# A nanobody against the helical face of an RNase P protein

The chemical problem at this site is to cover exposed hydrocarbon while accommodating the polar groups around it. The target, the protein component of ribonuclease P from Acidobacteriota, presents helices on which leucine, isoleucine and valine lie beside serine, glutamine and charged side chains. All structures and effects described here are computed, not measured.

Target sequence: MPKSISLRKSQEFRTVYEKGKRLDGHFITVFVSPNHLDCHRLGITASRKVSLRAVDRNRLKRLIRETFRLSEIVVSSTEKRYDWVINVKRSLLKVKLADSLKDFQRLISCLAIEEESKTYQAGQEKP

Starting nanobody: QVQLVESGGGLVQAGGSLRLSCVVSGSISSDYDSGWYRQAPGKQRELVAAILFGGTINYVDSVKGRFTISKDNAKKTVYLQMNSLKPEDTADYFCNLLEIGDDVREVWGQGTQVTVSS

Predicted complex (target, then binder):
Amino acid sequence: MPKSISLRKSQEFRTVYEKGKRLDGHFITVFVSPNHLDCHRLGITASRKVSLRAVDRNRLKRLIRETFRLSEIVVSSTEKRYDWVINVKRSLLKVKLADSLKDFQRLISCLAIEEESKTYQAGQEKP
Amino acid sequence: QVQLVESGGGLVQAGGSLRLSCVVSGSISSDYDSGWYRQAPGKQRELVAAILFGGTINYVDSVKGRFTISKDNAKKTVYLQMNSLKPEDTADYFCNLLEIGDDVREVWGQGTQVTVSS
């Protein structure tokens, strides 16, 4: 399966937060903005408000990376390529991969439905 | 131990139809994602269609309107109905299943060949 590239720069995160669509889950909040690249990119935020311990924050980031990788079946089905920013919530500390995965997949399913609706309704766009 | 067995591939003329089946053997969680992938000679494996555990269905743009993914939970079978086949649909087709139980487990089938002649 194709692998996603990481977002690294603060400006890239800011662009997604400012212009992206927000999808709010039980354990994560997902911000997603179309990009003009040939691949999806992922950034993850685990703030000190979630945990003061760096080991916890790093564990949560690894959990989200695995969640995103295992969701490639859904992410790859989108017509557009996106920059994704995932903010972890404190509730993620107490759950495992399956819970994170289900939460993410429910959220991106909503995005896929909305993307299809916008494309159909905007069928008058110039070539 | 979970195994996936695909069937239904074959040779078909352009414009024709085929129905692929993927039978799931073994014990699986009721929560799973399922999908079909394909790999043409010399190319990387690519997603074709998927059903998420919540029931949402996704397709790659090149097959939308022509292919339909479905499943029958009682028969533990995932289907891909392929209509209006084109030579560029020629590939090995692979079933994929992501079991989302206490542990998360990914399973692949062995594949079934589809050849669409012009």

Numbering runs sequentially along each chain, with no antibody scheme. Initially, the binder's CDR2 and framework cover target I73, V74 and S77, CDR3 lies across L70, L97, A98, L101 and K102, and CDR1 makes polar contacts with K102 and Q105. Every mutation is in the binder, and each design is built on and compared with the reference, the best design so far.

## The hydrophobic patches and their polar rim

V104E is predicted to weaken binding greatly. The CDR3 valine rests against target L97, A98 and L101, and with glutamate the model cannot place the binder reliably. Burying a carboxylate among these nonpolar side chains is probably too costly.

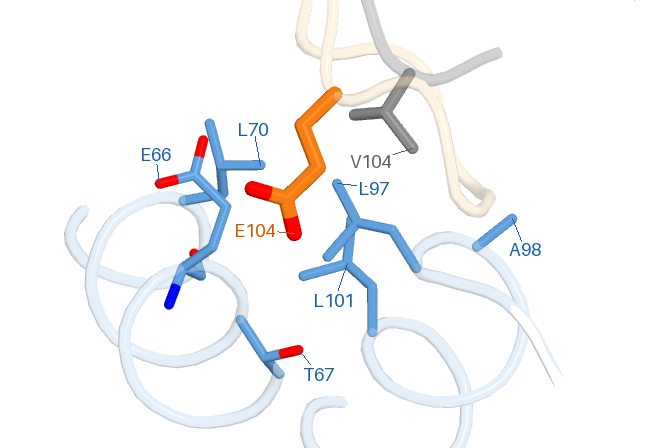
V104E overlaid on the reference pose near target L97, A98 and L101, with the old side chain gray, the new one orange and target residues blue. In every panel, a dashed line is a polar contact in that particular model; the text follows the consensus of the predictions, so the two can differ.

With N58L, the modelled interface improves, and this design becomes the reference. The CDR2 asparagine hydrogen-bonds to target S77, whereas leucine lies against V74. Covering that nonpolar surface appears to be worth more than the hydrogen bond.

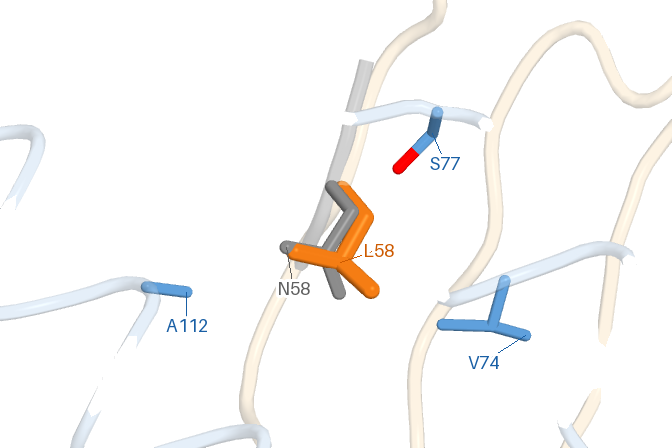
N58L with target V74, S77 and A112.

D31N is expected to hurt and is not kept. The CDR1 aspartate forms a salt bridge with target K102, which asparagine only grazes; binder T56 also loses contact with target S109. Since the two side chains are nearly the same size, charge is the likely difference.

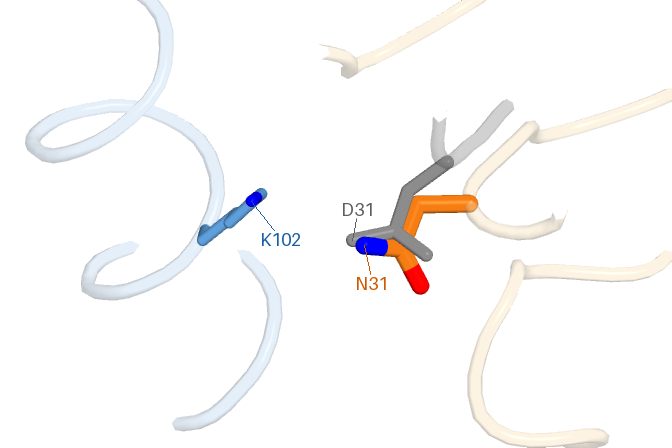
D31N beside target K102.

## CDR2 and CDR3 across the helices

Together, F53L and L98Y are predicted to be severely damaging. In the reference, binder F53 leans on target K102, and binder L98 lightly contacts L70, L101 and Q105. The variant has no dependable pose, so I cannot separate losing an aromatic ring in CDR2 from adding one in CDR3.

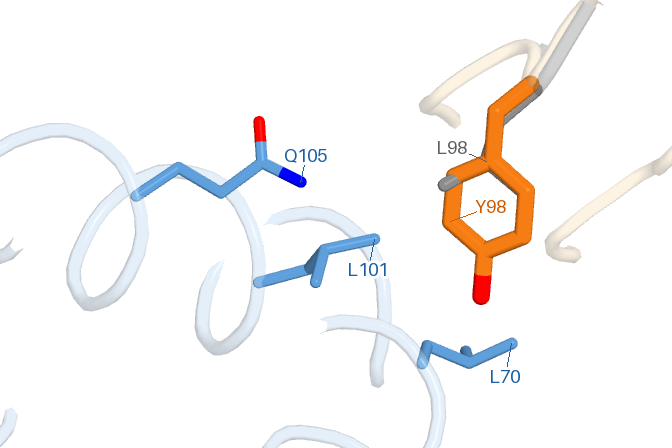
L98Y overlaid on the reference pose, with target L70, L101 and Q105.

The design with L52S and V104L is predicted to bind far more weakly, and its placement is uncertain. Serine would withdraw nonpolar cover from target V74, while leucine would add bulk against L97, A98 and L101. Either could be responsible.

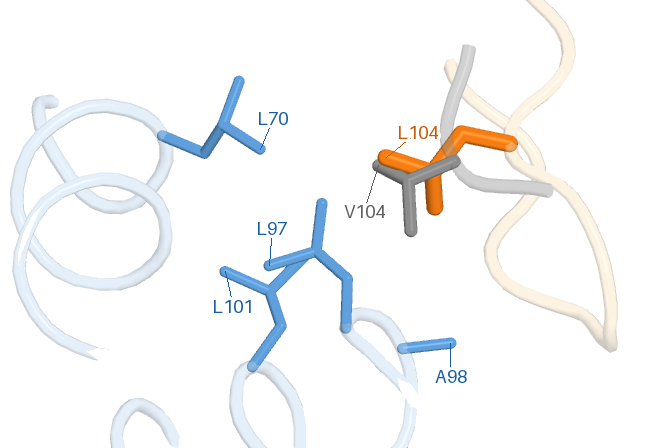
V104L with target L70, L97, A98 and L101.

G54D with I100L is predicted to strengthen binding, and both enter the reference. Position 54 has no consistent target contact before or after. Leucine 100 keeps the isoleucine's contacts with target L101 and K102 but gives up A98, and binder T56 leaves target S109. These contacts do not explain the gain, and neither mutation can take sole credit.

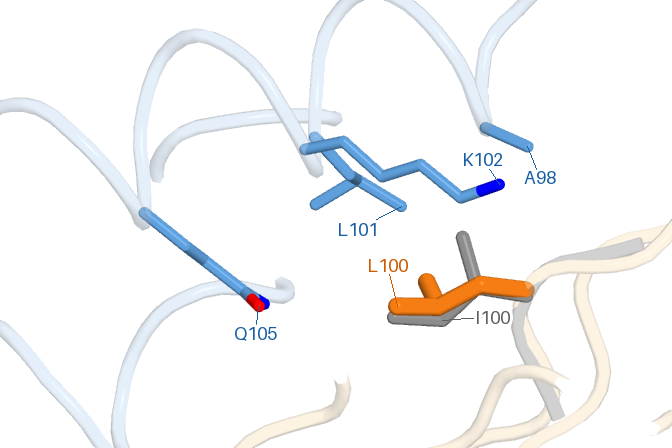
I100L with target A98, L101, K102 and Q105.

Under S34M, A50Y and L100F, the modelled interface deteriorates sharply, leaving no trustworthy pose. Binder S34 skims target I73, A50 sits against it, and L100 meets L101 and K102. All three replacements are larger, so crowding is plausible, though I cannot say where.

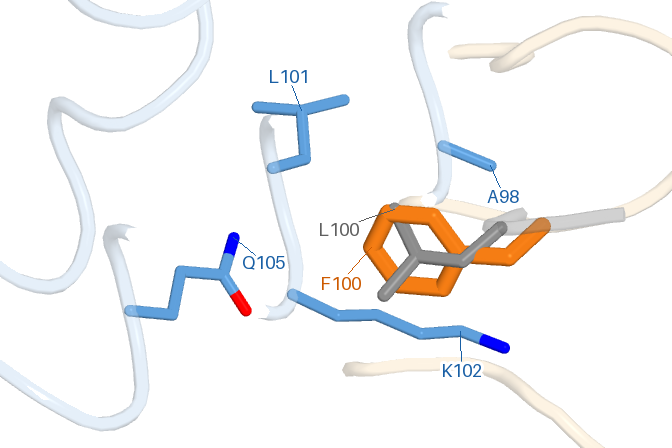
L100F overlaid on the reference pose, with target A98, L101, K102 and Q105.

D33Y, F53I and L58Y are expected to hurt badly as a set. They alter the hydrogen-bond partner of target Q105, the ring against K102, and the leucine that by now spans V74 and S77. With the binder's position unresolved, the cause stays open.

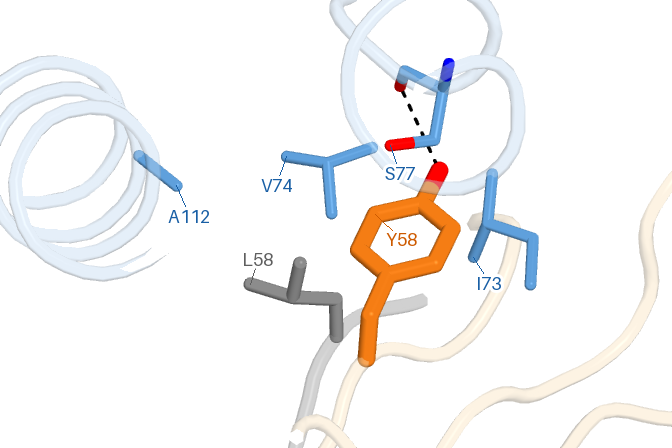
L58Y with target I73, V74, S77 and A112.

Combining L52F with L58F is predicted to weaken binding greatly, with no settled pose. Both leucines contact target V74, and a pair of rigid rings may not fit around it. Hydrophobicity alone does not seem sufficient here.

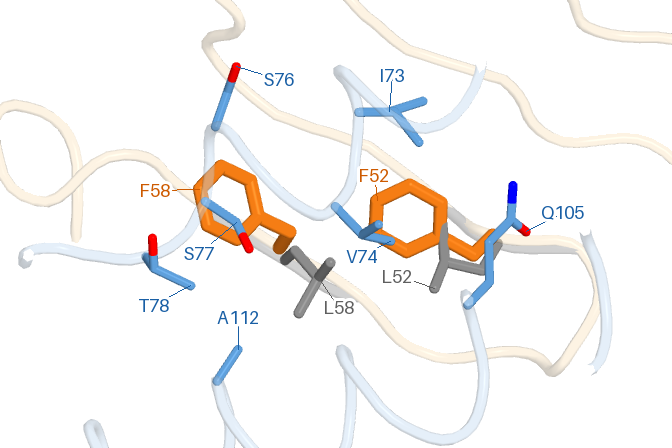
L52F and L58F overlaid on the reference pose around target I73, V74 and S77.

Y59S with V104F is predicted to be highly damaging. Position 59 brushes target S77 with either residue. Phenylalanine keeps the valine's contacts with target L97, A98 and L101 and adds L70, but binder Y37 loses a hydrogen bond to the backbone of target I73. The ring may displace the binder, although Y59S could also contribute.

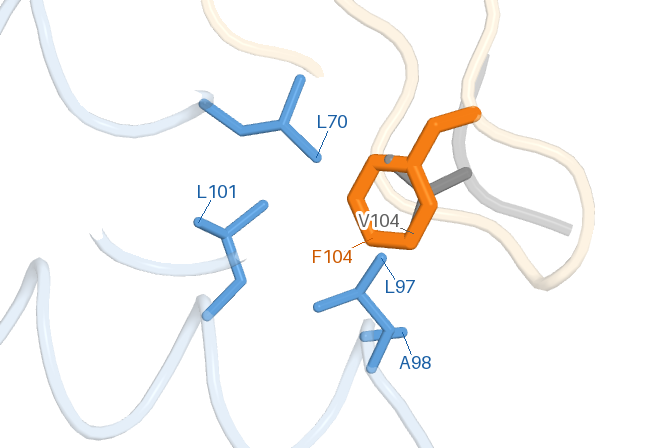
V104F with target L70, L97, A98 and L101.

The combination of L52I, E99D and G101S is predicted to be advantageous and becomes the reference. Isoleucine retains the contact with target V74, position 99 still has no lasting target contact, and binder position 101 still only grazes target A98. Binder D33 gains a contact with target I73. A subtle change in seating may explain this, but no single mutation is isolated.

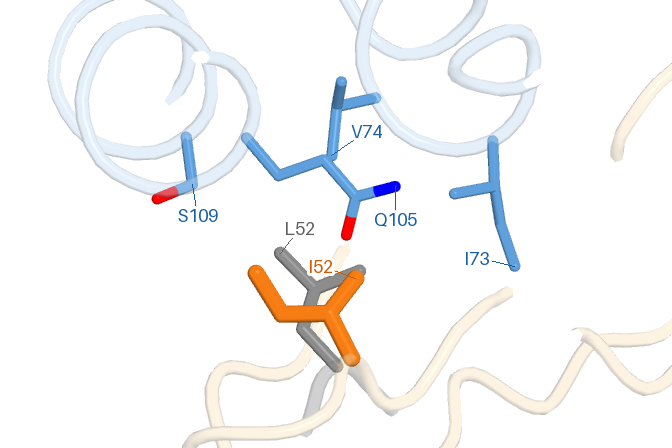
L52I with target I73, V74, Q105 and S109.

With L98F, L100F and S101N, the binder is predicted to bind much more weakly and cannot be placed with assurance. Rings replace the leucines against target L70 and against L101 and K102, while asparagine enlarges the serine near A98. I suspect that CDR3 has too little room for this added volume.

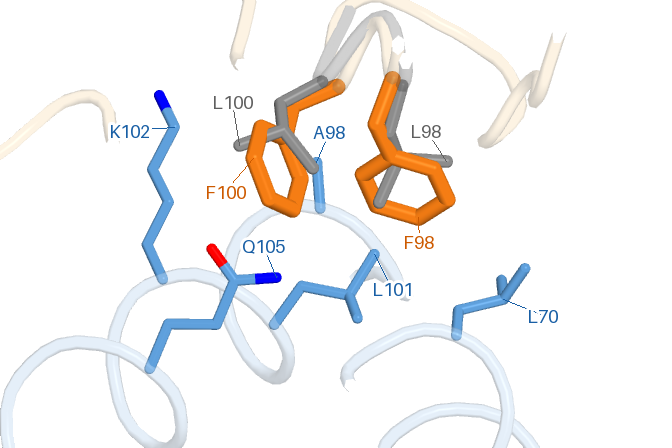
L100F and L98F overlaid on the reference pose, with target L70, A98, L101 and K102.

D54S with L100G is expected to hurt severely, again without a reliable pose. Binder D54 is at the edge of target R106, whereas L100 covers L101 and K102. Losing the leucine's side chain and loosening the loop seems the likelier cause, but the lost charge may matter too.

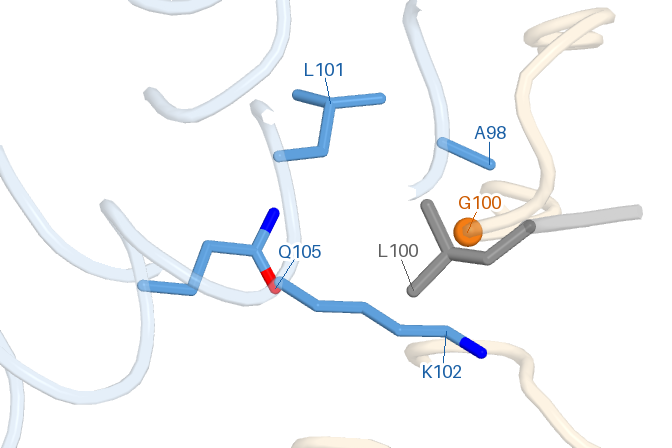
L100G overlaid on the reference pose, with target A98, L101, K102 and Q105.

## The surface around target I73, V74 and S77

The reversion L58N is predicted to weaken binding, so leucine stays. Leucine contacts both target V74 and S77, while asparagine keeps only S77. This single mutation supports the value of covering V74, now in a different background.

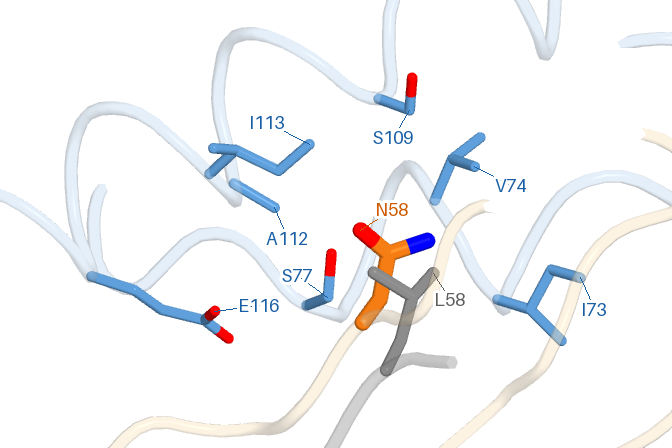
L58N with target V74, S77 and neighboring residues.

When D54Q accompanies L58S, the modelled interface deteriorates. Glutamine makes fuller contact with target R106 than aspartate does, but binder F53 loses its own contact with that arginine. Serine 58 leaves target V74 and scarcely reaches S77. That fits the asparagine result, though the two mutations are not separated.

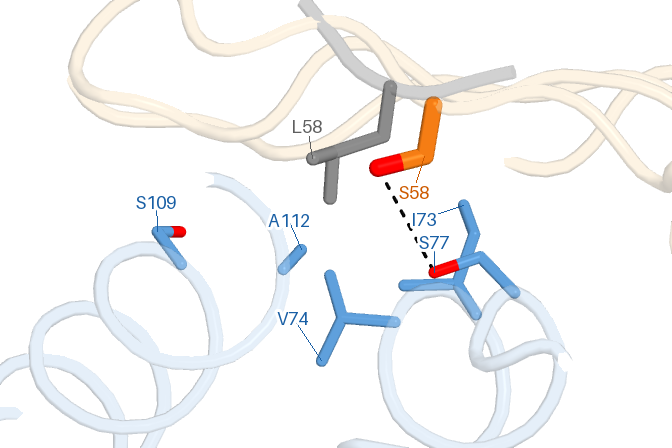
L58S with target I73, V74 and S77.

Y32V, D33N and S34M in CDR1 are together predicted to be damaging. Position 32 has no persistent target contact either way. Asparagine 33 preserves the hydrogen bond to target Q105 but loses I73, and methionine 34 drops the serine's light contact with I73. Reduced cover of that isoleucine may account for the result.

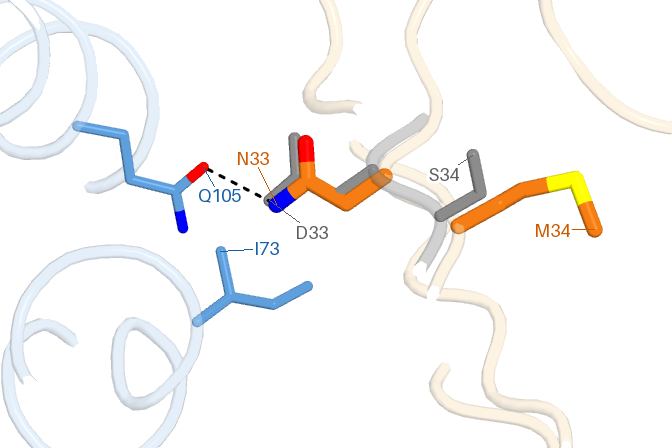
D33N and S34M with target I73 and Q105.

G35Y is predicted to weaken binding greatly and is not kept. Tyrosine presses against target I73, which glycine hardly reaches; binder I52 gains target Q105, and binder D102 forms a salt bridge with target K96. However, binder D33, Y37 and L47 lose target I73, E72 and S76, respectively. The ring seems to act as a wedge, shifting the binder off established contacts.

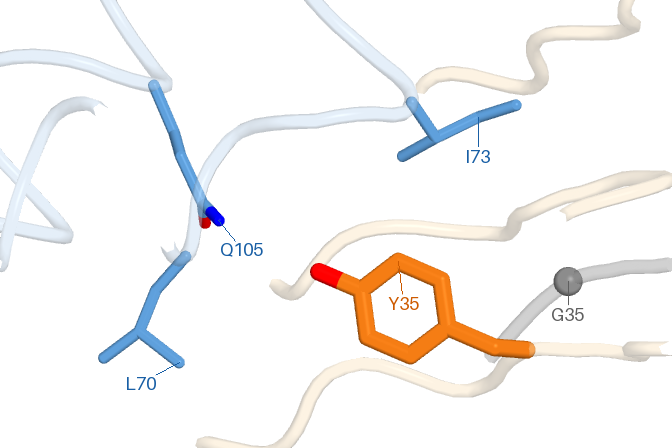
G35Y with target L70, I73 and Q105.

## What this target wants

The best design carries L52I, G54D, N58L, E99D, I100L and G101S. It has a confidently modelled interface and is predicted to bind far more tightly than the starting nanobody.

Final sequence: QVQLVESGGGLVQAGGSLRLSCVVSGSISSDYDSGWYRQAPGKQRELVAAIIFDGTILYVDSVKGRFTISKDNAKKTVYLQMNSLKPEDTADYFCNLLDLSDDVREVWGQGTQVTVSS

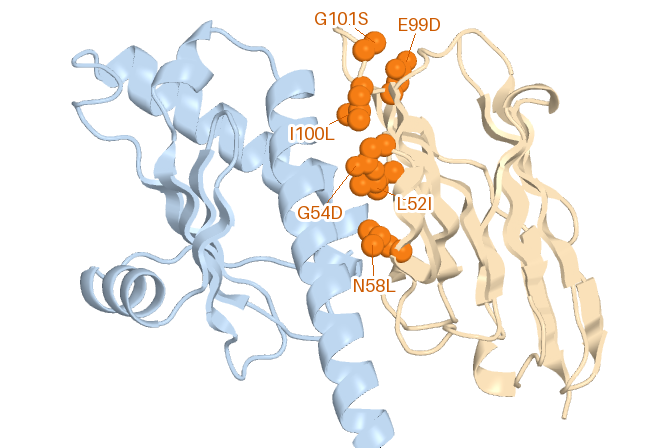
The final complex, with the target pale blue, the binder pale orange and side chains that differ from the start as orange spheres.

The predictions favor moderately sized aliphatic side chains on the target's nonpolar surface. Binder I52 and L58 cover target V74, with the clearest evidence for leucine at 58, while binder L47 and A50 meet target I73. In CDR3, L98 contacts target L70, L100 contacts L101 and K102, and V104 sits against L97, A98 and L101.

At the rim, the predictions favor a negative charge at binder position 31, paired with target K102. The best design also retains D33, hydrogen-bonded to target Q105, and F53, lying along target K102 and R106, although neither is tested alone.

The predictions argue against a carboxylate at binder position 104, a short polar residue at 58 and a bulky ring at 35. Every design that introduces an aromatic residue is predicted to bind much more weakly, though most carry several mutations. The favored binder covers these helices closely without adding bulk that could disturb neighboring contacts.